The binder covered a mostly helical surface on a stress responsive A/B barrel domain from Actinomycetes, formed by two stretches of helix and their adjoining loops. The binder was a nanobody (VHH), numbered here sequentially rather than by an antibody scheme. All structures and binding effects described were computed, and none was measured.

Target sequence: MITHVVLFRFRPDARRHLESARAALASLDGQVPELRSISVGVNVLASDRAYDLGLVAQFDDLDALAAYRAHPAHRAVAATVDDHCTSTISVDYES

Starting binder: DVQLQASGGGSVQAGGSLRLSCVASQNLSSRTVLGWYRQVPGSQRERVALIYLELTGYAGSVEGRFTISRDNAKNSIYLQMNNLKPEDSAVYYCRAIKKRDYWGQGTQVTVSS

Each variant was made from, and compared with, the parent, meaning the best design up to that point. Mutations were all in the binder and were carried forward only where stated.

## Variant 1: positions 56 and 95

In p.Thr56Gly + p.Arg95Leu, the replaced CDR2 threonine had made a backbone hydrogen bond to target His84, and the CDR3 arginine had grazed target Pro72. The pair was predicted to render the binder far less potent at binding the target. No reliable complex emerged. Glycine may have loosened CDR2, but the two mutations could not be separated.

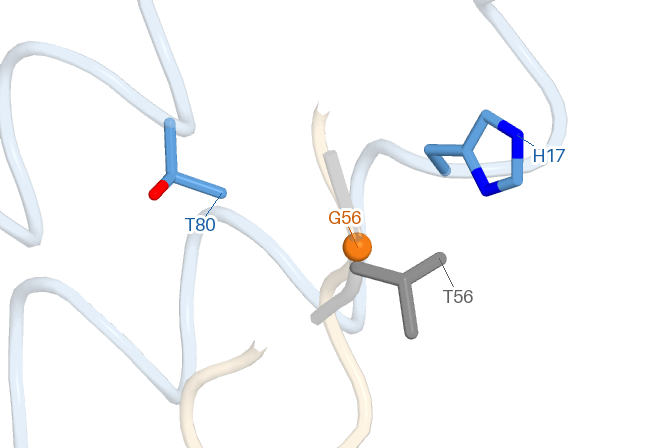
Position 56 is shown for p.Thr56Gly with target His17 and Thr80, the old side chain in gray, the new in orange and target residues in blue. In every panel, a dashed line is a polar contact in that particular model; only those that persist from model to model count as bonds in the text.

## Variant 2: position 52

The mutation p.Tyr52Val replaced a CDR2 tyrosine that lay against target Ala24, Ser27 and Val77 and hydrogen-bonded to Ser27 and Gln31. The modelled interaction was greatly reinforced, and this variant became the parent. Valine kept only the Ala24 and Val77 contacts, but binder Val33 reached target Ala76, binder Leu55 reached target Val81, and the backbone of binder Tyr58 bonded to target Asp83. A smaller side chain probably let the binder settle closer to the helices, outweighing the lost hydrogen bonds.

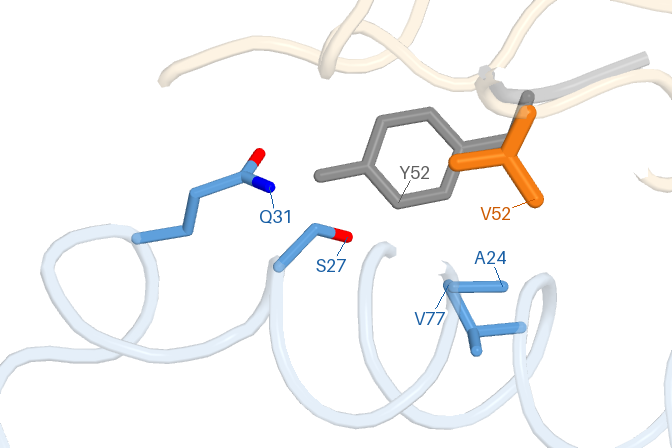
The site of p.Tyr52Val is shown with target Ala24, Ser27, Gln31 and Val77.

## Variant 3: positions 31 and 99

Before p.Arg31His + p.Lys99Tyr, the CDR1 arginine contacted target Ser27 and Gln31, hydrogen-bonded to the backbones of Ser27 and Asp29, and bonded through its own backbone to Gln31. The CDR3 lysine brushed target His71. Binding was expected to be weaker than the parent's. His31 kept the Ser27 contact and the backbone bond to Gln31, while Tyr99 found no steady partner. Histidine was probably too short to replace arginine's hydrogen bonds, although either mutation could have contributed.

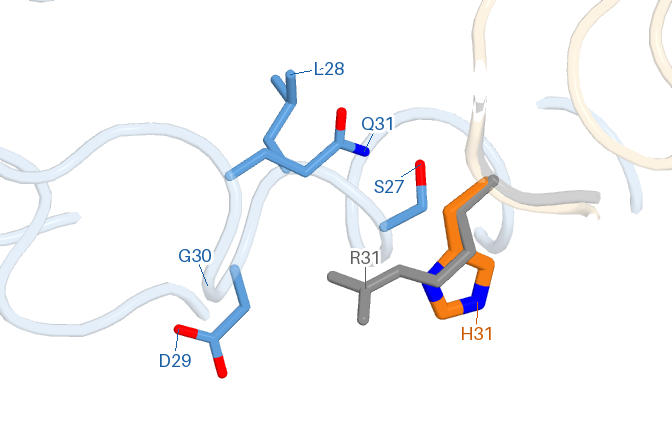
The site of p.Arg31His is shown with target residues Ser27 to Gln31.

## Variant 4: position 55

The CDR2 leucine changed by p.Leu55Thr bridged both helices, touching target Ser20, Ala21, Ala24, Thr80 and Val81. The mutation was predicted to make the nanobody bind much worse. Threonine reached only Ser20 and Ala24, and binder Val52 lost target Ala24, although binder Leu50 gained target Thr80. The shorter, more polar side chain apparently left a largely nonpolar hollow underfilled.

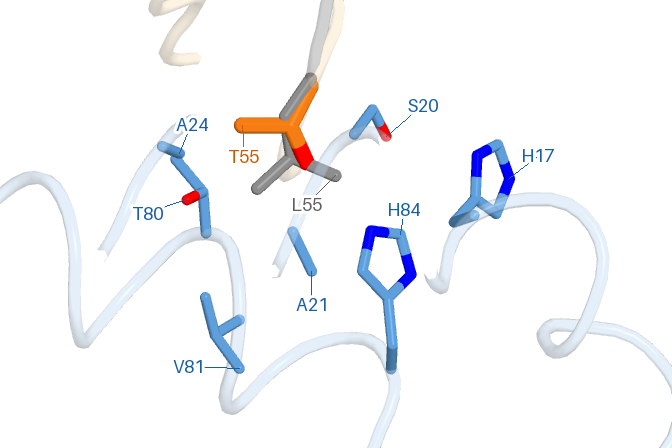
The site of p.Leu55Thr is shown with target Ser20, Ala21, Ala24, Thr80 and Val81.

## Variant 5: position 101

The mutation p.Asp101Leu removed a CDR3 aspartate in marginal contact with target Pro72. It rendered the binder less potent in the prediction. Leucine did rest against Pro72, but binder framework residue Arg47 lost its contact with target Ala79. The added nonpolar contact may not have compensated for a small shift elsewhere.

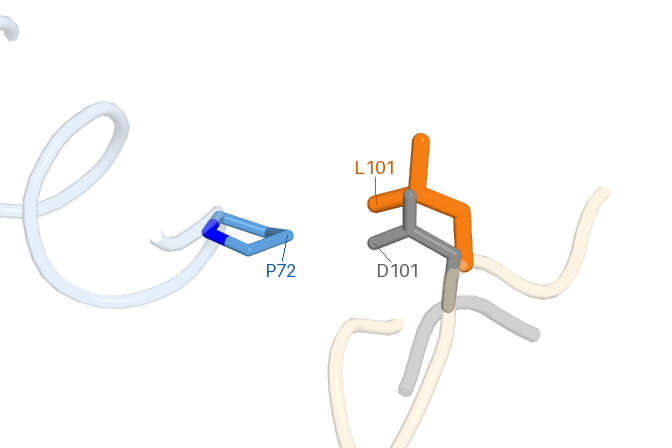
The site of p.Asp101Leu is shown with target Pro72.

## Variant 6: position 56

In p.Thr56Ile, the original CDR2 residue bonded to target His84 through its backbone. The mutation reinforced the computed interaction and was carried forward. Isoleucine kept that bond and binder Val52 gained target Thr80, while binder Arg31 lost its bond to the target Ser27 backbone. With no new contact at position 56, the benefit may have been indirect, through the shape of CDR2.

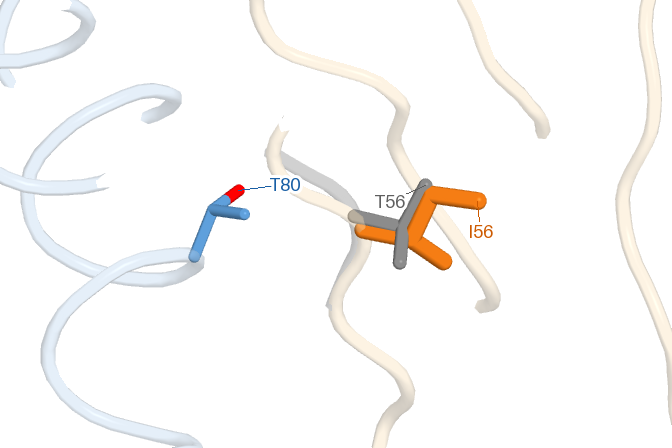
The site of p.Thr56Ile is shown with target Thr80.

## Variant 7: positions 50 and 52

The pair p.Leu50Phe + p.Val52Tyr altered CDR2, where the leucine touched target Ala76 and the valine touched target Ala24, Val77 and Thr80. Far weaker binding than the parent's was expected. The binder could not be placed with confidence. Tyrosine had already fared worse than valine at position 52, and a second aromatic ring may have added crowding.

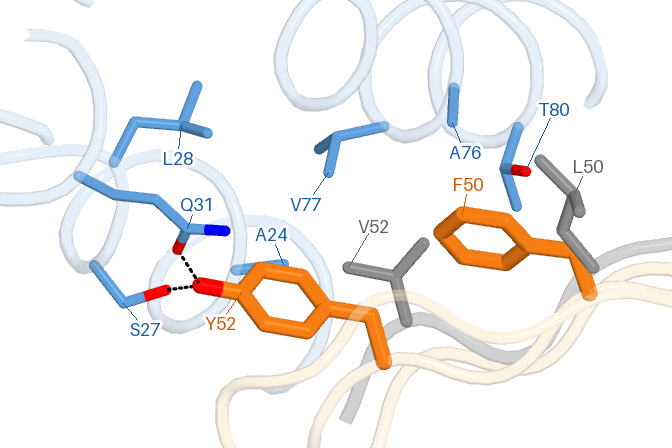
The sites of p.Leu50Phe + p.Val52Tyr are shown with target Ala24, Ser27, Ala76, Val77 and Thr80.

## Variant 8: position 97

The mutation p.Ile97Pro replaced a CDR3 isoleucine resting on target Pro72 and Ala73. It made the modelled binding much worse. Proline touched Pro72 and Ala76 instead. Binder Val52 lost target Val77 and Thr80, and binder Arg47 lost target Ala79, though binder Val33 gained Val77 and binder Arg31 regained its Ser27 bond. Proline's constrained backbone plausibly reshaped CDR3 and shifted the whole binder.

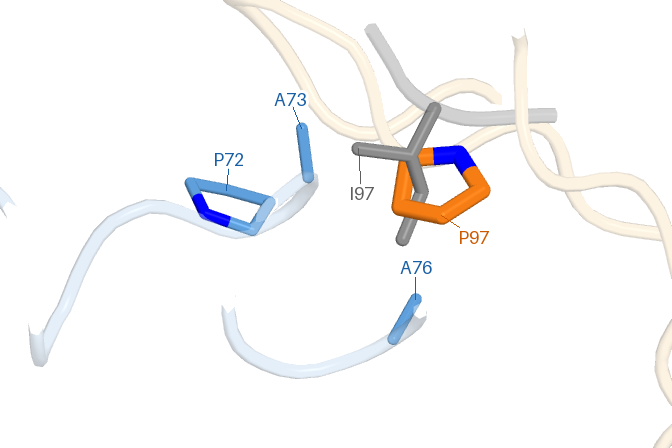
The site of p.Ile97Pro is shown with target Pro72, Ala73 and Ala76, the old binder laid onto the new pose.

## Variant 9: position 50

Before p.Leu50Tyr, this CDR2 leucine lay on target Ala76. The mutation was predicted to render the binder far less potent. Tyrosine touched both Ala76 and Thr80, and binder Arg31 recovered its bond to target Ser27, so the contacts did not explain the decline. As suspected for phenylalanine, the ring may have been too bulky.

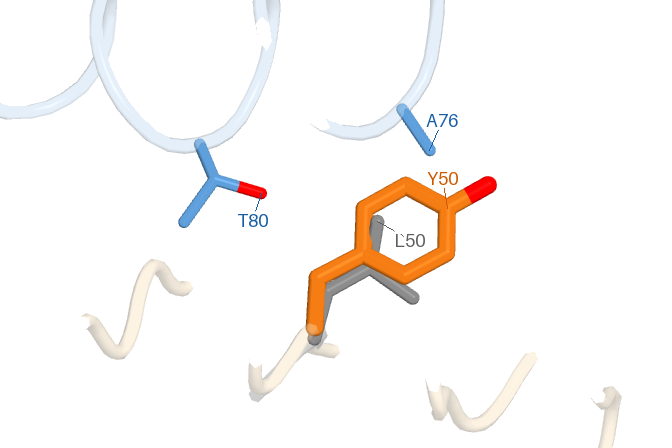
The site of p.Leu50Tyr is shown with target Ala76 and Thr80.

## Variant 10: position 55

The leucine replaced in p.Leu55Val contacted target Ser20, Ala21, Ala24, Thr80, Val81 and, in this parent, His84. The computed interaction was severely undermined, and no dependable binding position was found. Valine is nonpolar but shorter, which suggested that the hollow required leucine's reach as well as its hydrophobicity.

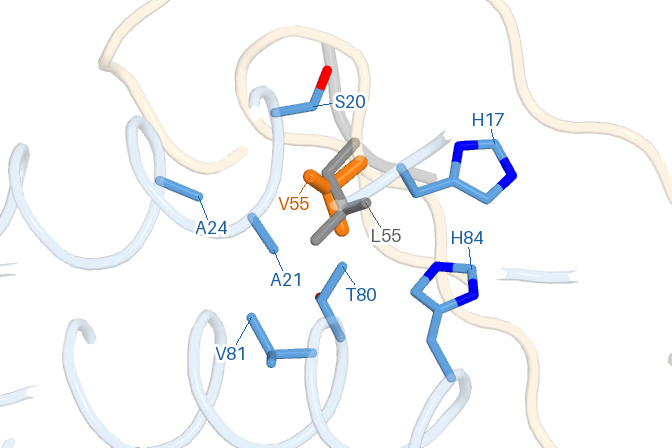
The site of p.Leu55Val is shown with target Ser20, Ala21, Ala24, Thr80, Val81 and His84.

## Variant 11: positions 32 and 53

In p.Thr32Asp + p.Leu53Met, the CDR1 threonine had touched and hydrogen-bonded to target Gln31, and the CDR2 leucine had touched target Ala23. Binding was expected to fall below the parent's. Asp32 made no steady contact, whereas Met53 spread across Ala23, Ala24 and Ser27. Binder Val52 lost target Thr80, and binder Arg31 regained its Ser27 bond. Losing Gln31 may have outweighed methionine's wider coverage, but neither mutation was tested alone.

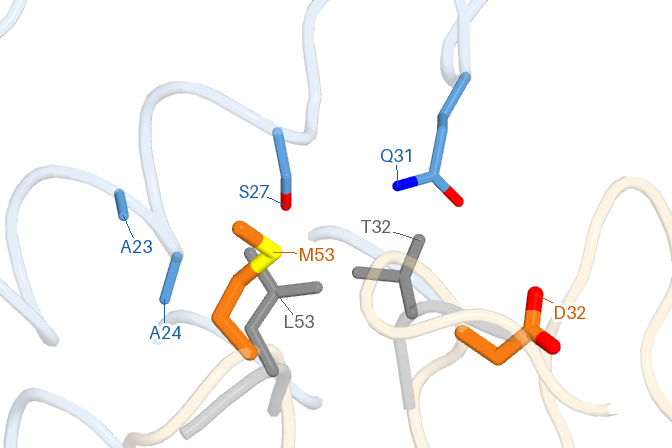
The sites of p.Thr32Asp + p.Leu53Met are shown with target Ala23, Ala24, Ser27 and Gln31.

## Variant 12: position 55

The mutation p.Leu55Asn put an amide in place of the leucine seated between the target helices. It was predicted to make the nanobody bind far worse. Asparagine touched target Ser20 and Ala24 and hydrogen-bonded to Thr80 and His84, but missed Ala21 and Val81. Binder Val52 lost Ala24 and Thr80, binder Ile56 lost its His84 bond, and binder Leu50 picked up Thr80. New hydrogen bonds seemed a poor substitute for nonpolar filling.

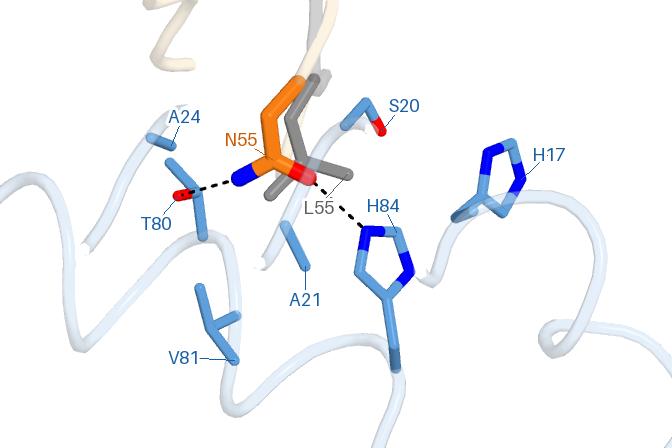
The site of p.Leu55Asn is shown with target Ser20, Ala21, Ala24, Thr80, Val81 and His84.

## Variant 13: positions 54 and 56

Before p.Glu54Leu + p.Ile56Ser, the CDR2 glutamate skimmed target Ser20 and the isoleucine backbone bonded to target His84. The pair rendered the modelled binder less potent. Both contacts persisted, but binder Val52 lost target Thr80 and binder Arg31 regained its Ser27 bond. This reversed the changes seen with p.Thr56Ile, hinting that serine undid that benefit, although a role for Leu54 could not be excluded.

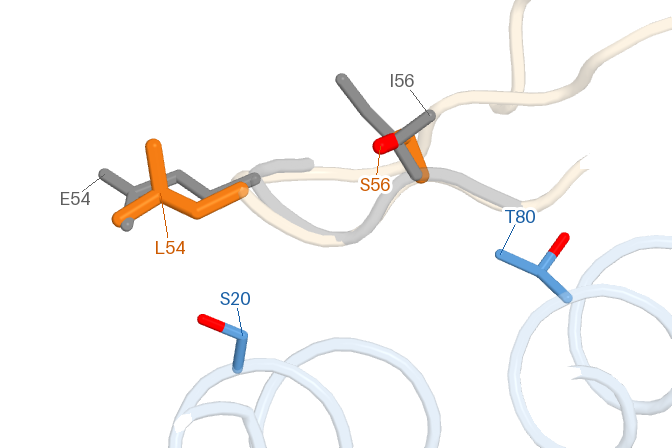
The sites of p.Glu54Leu + p.Ile56Ser are shown with target Ser20 and Thr80.

## Variant 14: position 58

The mutation p.Tyr58Arg changed a CDR2 residue whose backbone hydrogen-bonded to target Asp83. The predicted interaction was essentially undisturbed, and the parent was retained. Arginine kept the bond but formed no salt bridge with Asp83, suggesting that the side chain contributed little.

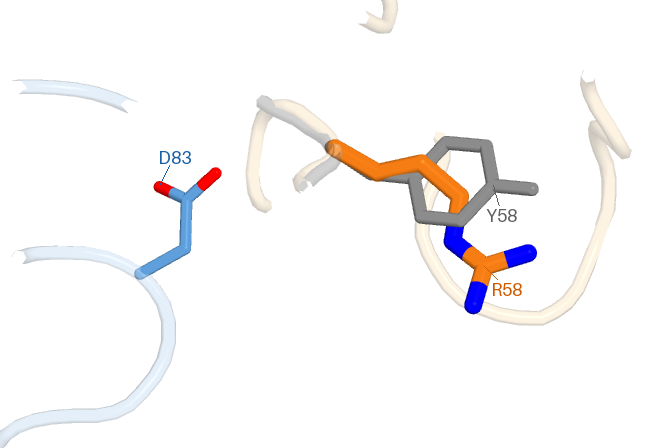
The site of p.Tyr58Arg is shown with target Asp83.

## Variant 15: positions 33 and 95

In p.Val33Ile + p.Arg95Thr, the CDR1 valine had rested on target Ala76, and the CDR3 arginine had only grazed target Pro72. Binding was expected to be stronger than the parent's, and both mutations were carried forward. Ile33 covered Ala73 as well as Ala76, while Thr95 had no steady contact. Binder Lys99 gained a backbone bond to target His71, and binder Asp101 settled against Pro72. Isoleucine may have filled a gap, or threonine may have let CDR3 approach; their shares were unresolved.

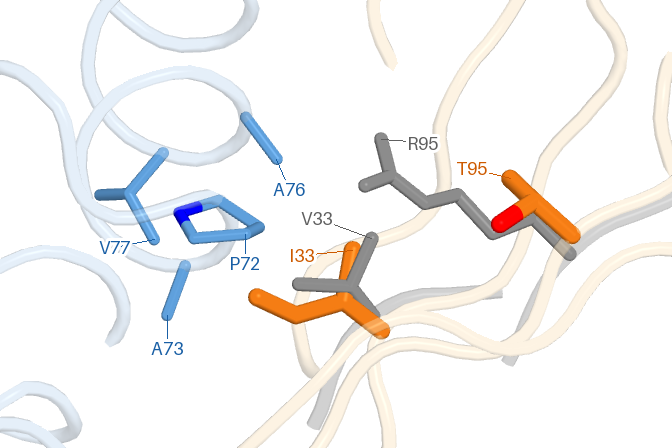
The sites of p.Val33Ile + p.Arg95Thr are shown with target Pro72, Ala73, Ala76 and Val77.

## Variant 16: position 55

The mutation p.Leu55Arg replaced the leucine spanning target Ser20, Ala21, Ala24, Thr80, Val81 and His84. It made the computed binding far worse. No credible complex was obtained, probably because the hollow could not accommodate a large, charged group.

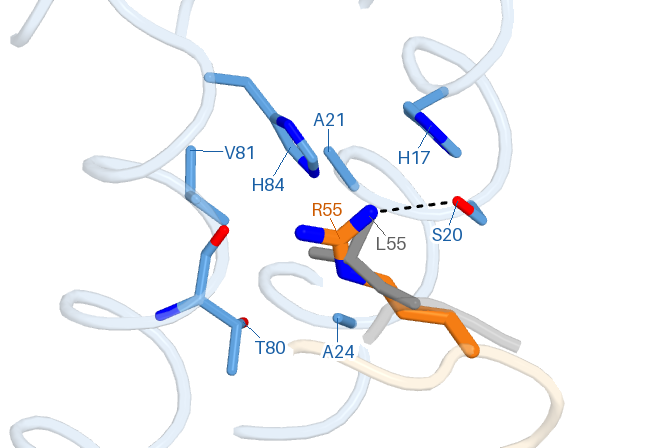
The site of p.Leu55Arg is shown with target Ser20, Ala21, Ala24, Thr80, Val81 and His84.

## Variant 17: position 58

Before p.Tyr58Thr, the tyrosine engaged target Asp83 through its backbone. The mutation was predicted to leave the binder about as potent as the parent, which was retained. Threonine preserved the bond, as arginine had, consistent with a contact largely independent of the side chain.

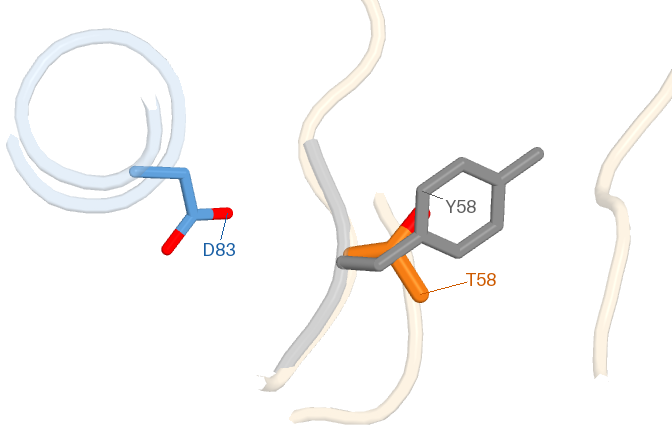
The site of p.Tyr58Thr is shown with target Asp83.

## Variant 18: position 55

In p.Leu55Lys, lysine replaced the leucine lodged between the two target helices. The modelled interaction was strongly undermined, and the binder's placement became uncertain. Lysine's aliphatic stem presumably could not offset the cost of burying its charge.

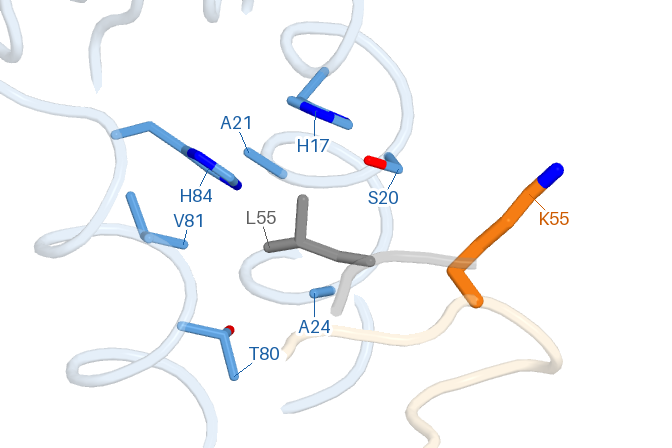
The site of p.Leu55Lys is shown with target Ser20, Ala21, Ala24, Thr80, Val81 and His84.

## Final design and target preferences

The best design was variant 15, carrying p.Val33Ile + p.Tyr52Val + p.Thr56Ile + p.Arg95Thr. It was predicted to bind far better than the starting nanobody, with a confidently modelled interface.

Final binder: DVQLQASGGGSVQAGGSLRLSCVASQNLSSRTILGWYRQVPGSQRERVALIVLELIGYAGSVEGRFTISRDNAKNSIYLQMNNLKPEDSAVYYCTAIKKRDYWGQGTQVTVSS

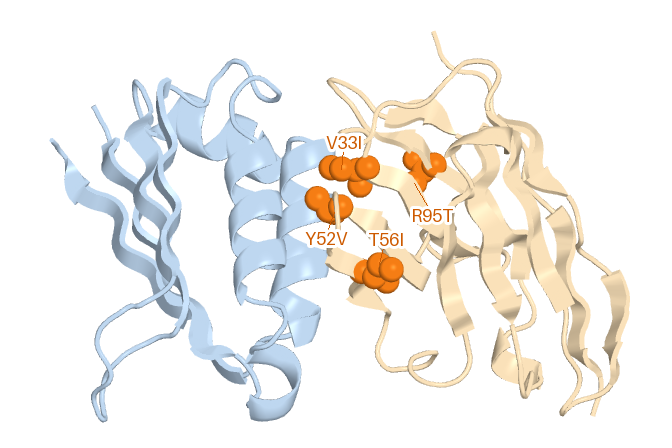
The final complex is shown with the target in pale blue, the binder in pale orange and side chains that differ from the start as orange spheres.

The predictions favored closely fitted aliphatic side chains against the target helices. Binder Leu55 filled the hollow among target Ser20, Ala21, Ala24, Thr80, Val81 and His84, and every replacement tried, whether shorter, polar or charged, fared far worse. Beside it, compact Val52 was preferred against target Ala24, Val77 and Thr80. Binder Leu50, Leu53 and Ile97 covered target Ala76, Ala23 and Pro72 with Ala73, respectively. Isoleucine was favored at position 56, and Ile33 together with Thr95.

Polar contacts bordered this core. Binder Arg47 formed a salt bridge with target Asp83, though it was never varied, and binder Arg31 bonded to the target Ser27 backbone. The backbones of binder residues 56, 58 and 99 bonded to target His84, Asp83 and His71, with position 58 accepting tyrosine, arginine or threonine.

The predictions argued against aromatic rings at binder positions 50 and 52, proline at 97, leucine at 101, and trading nonpolar fit at 55 for hydrogen bonds or charge.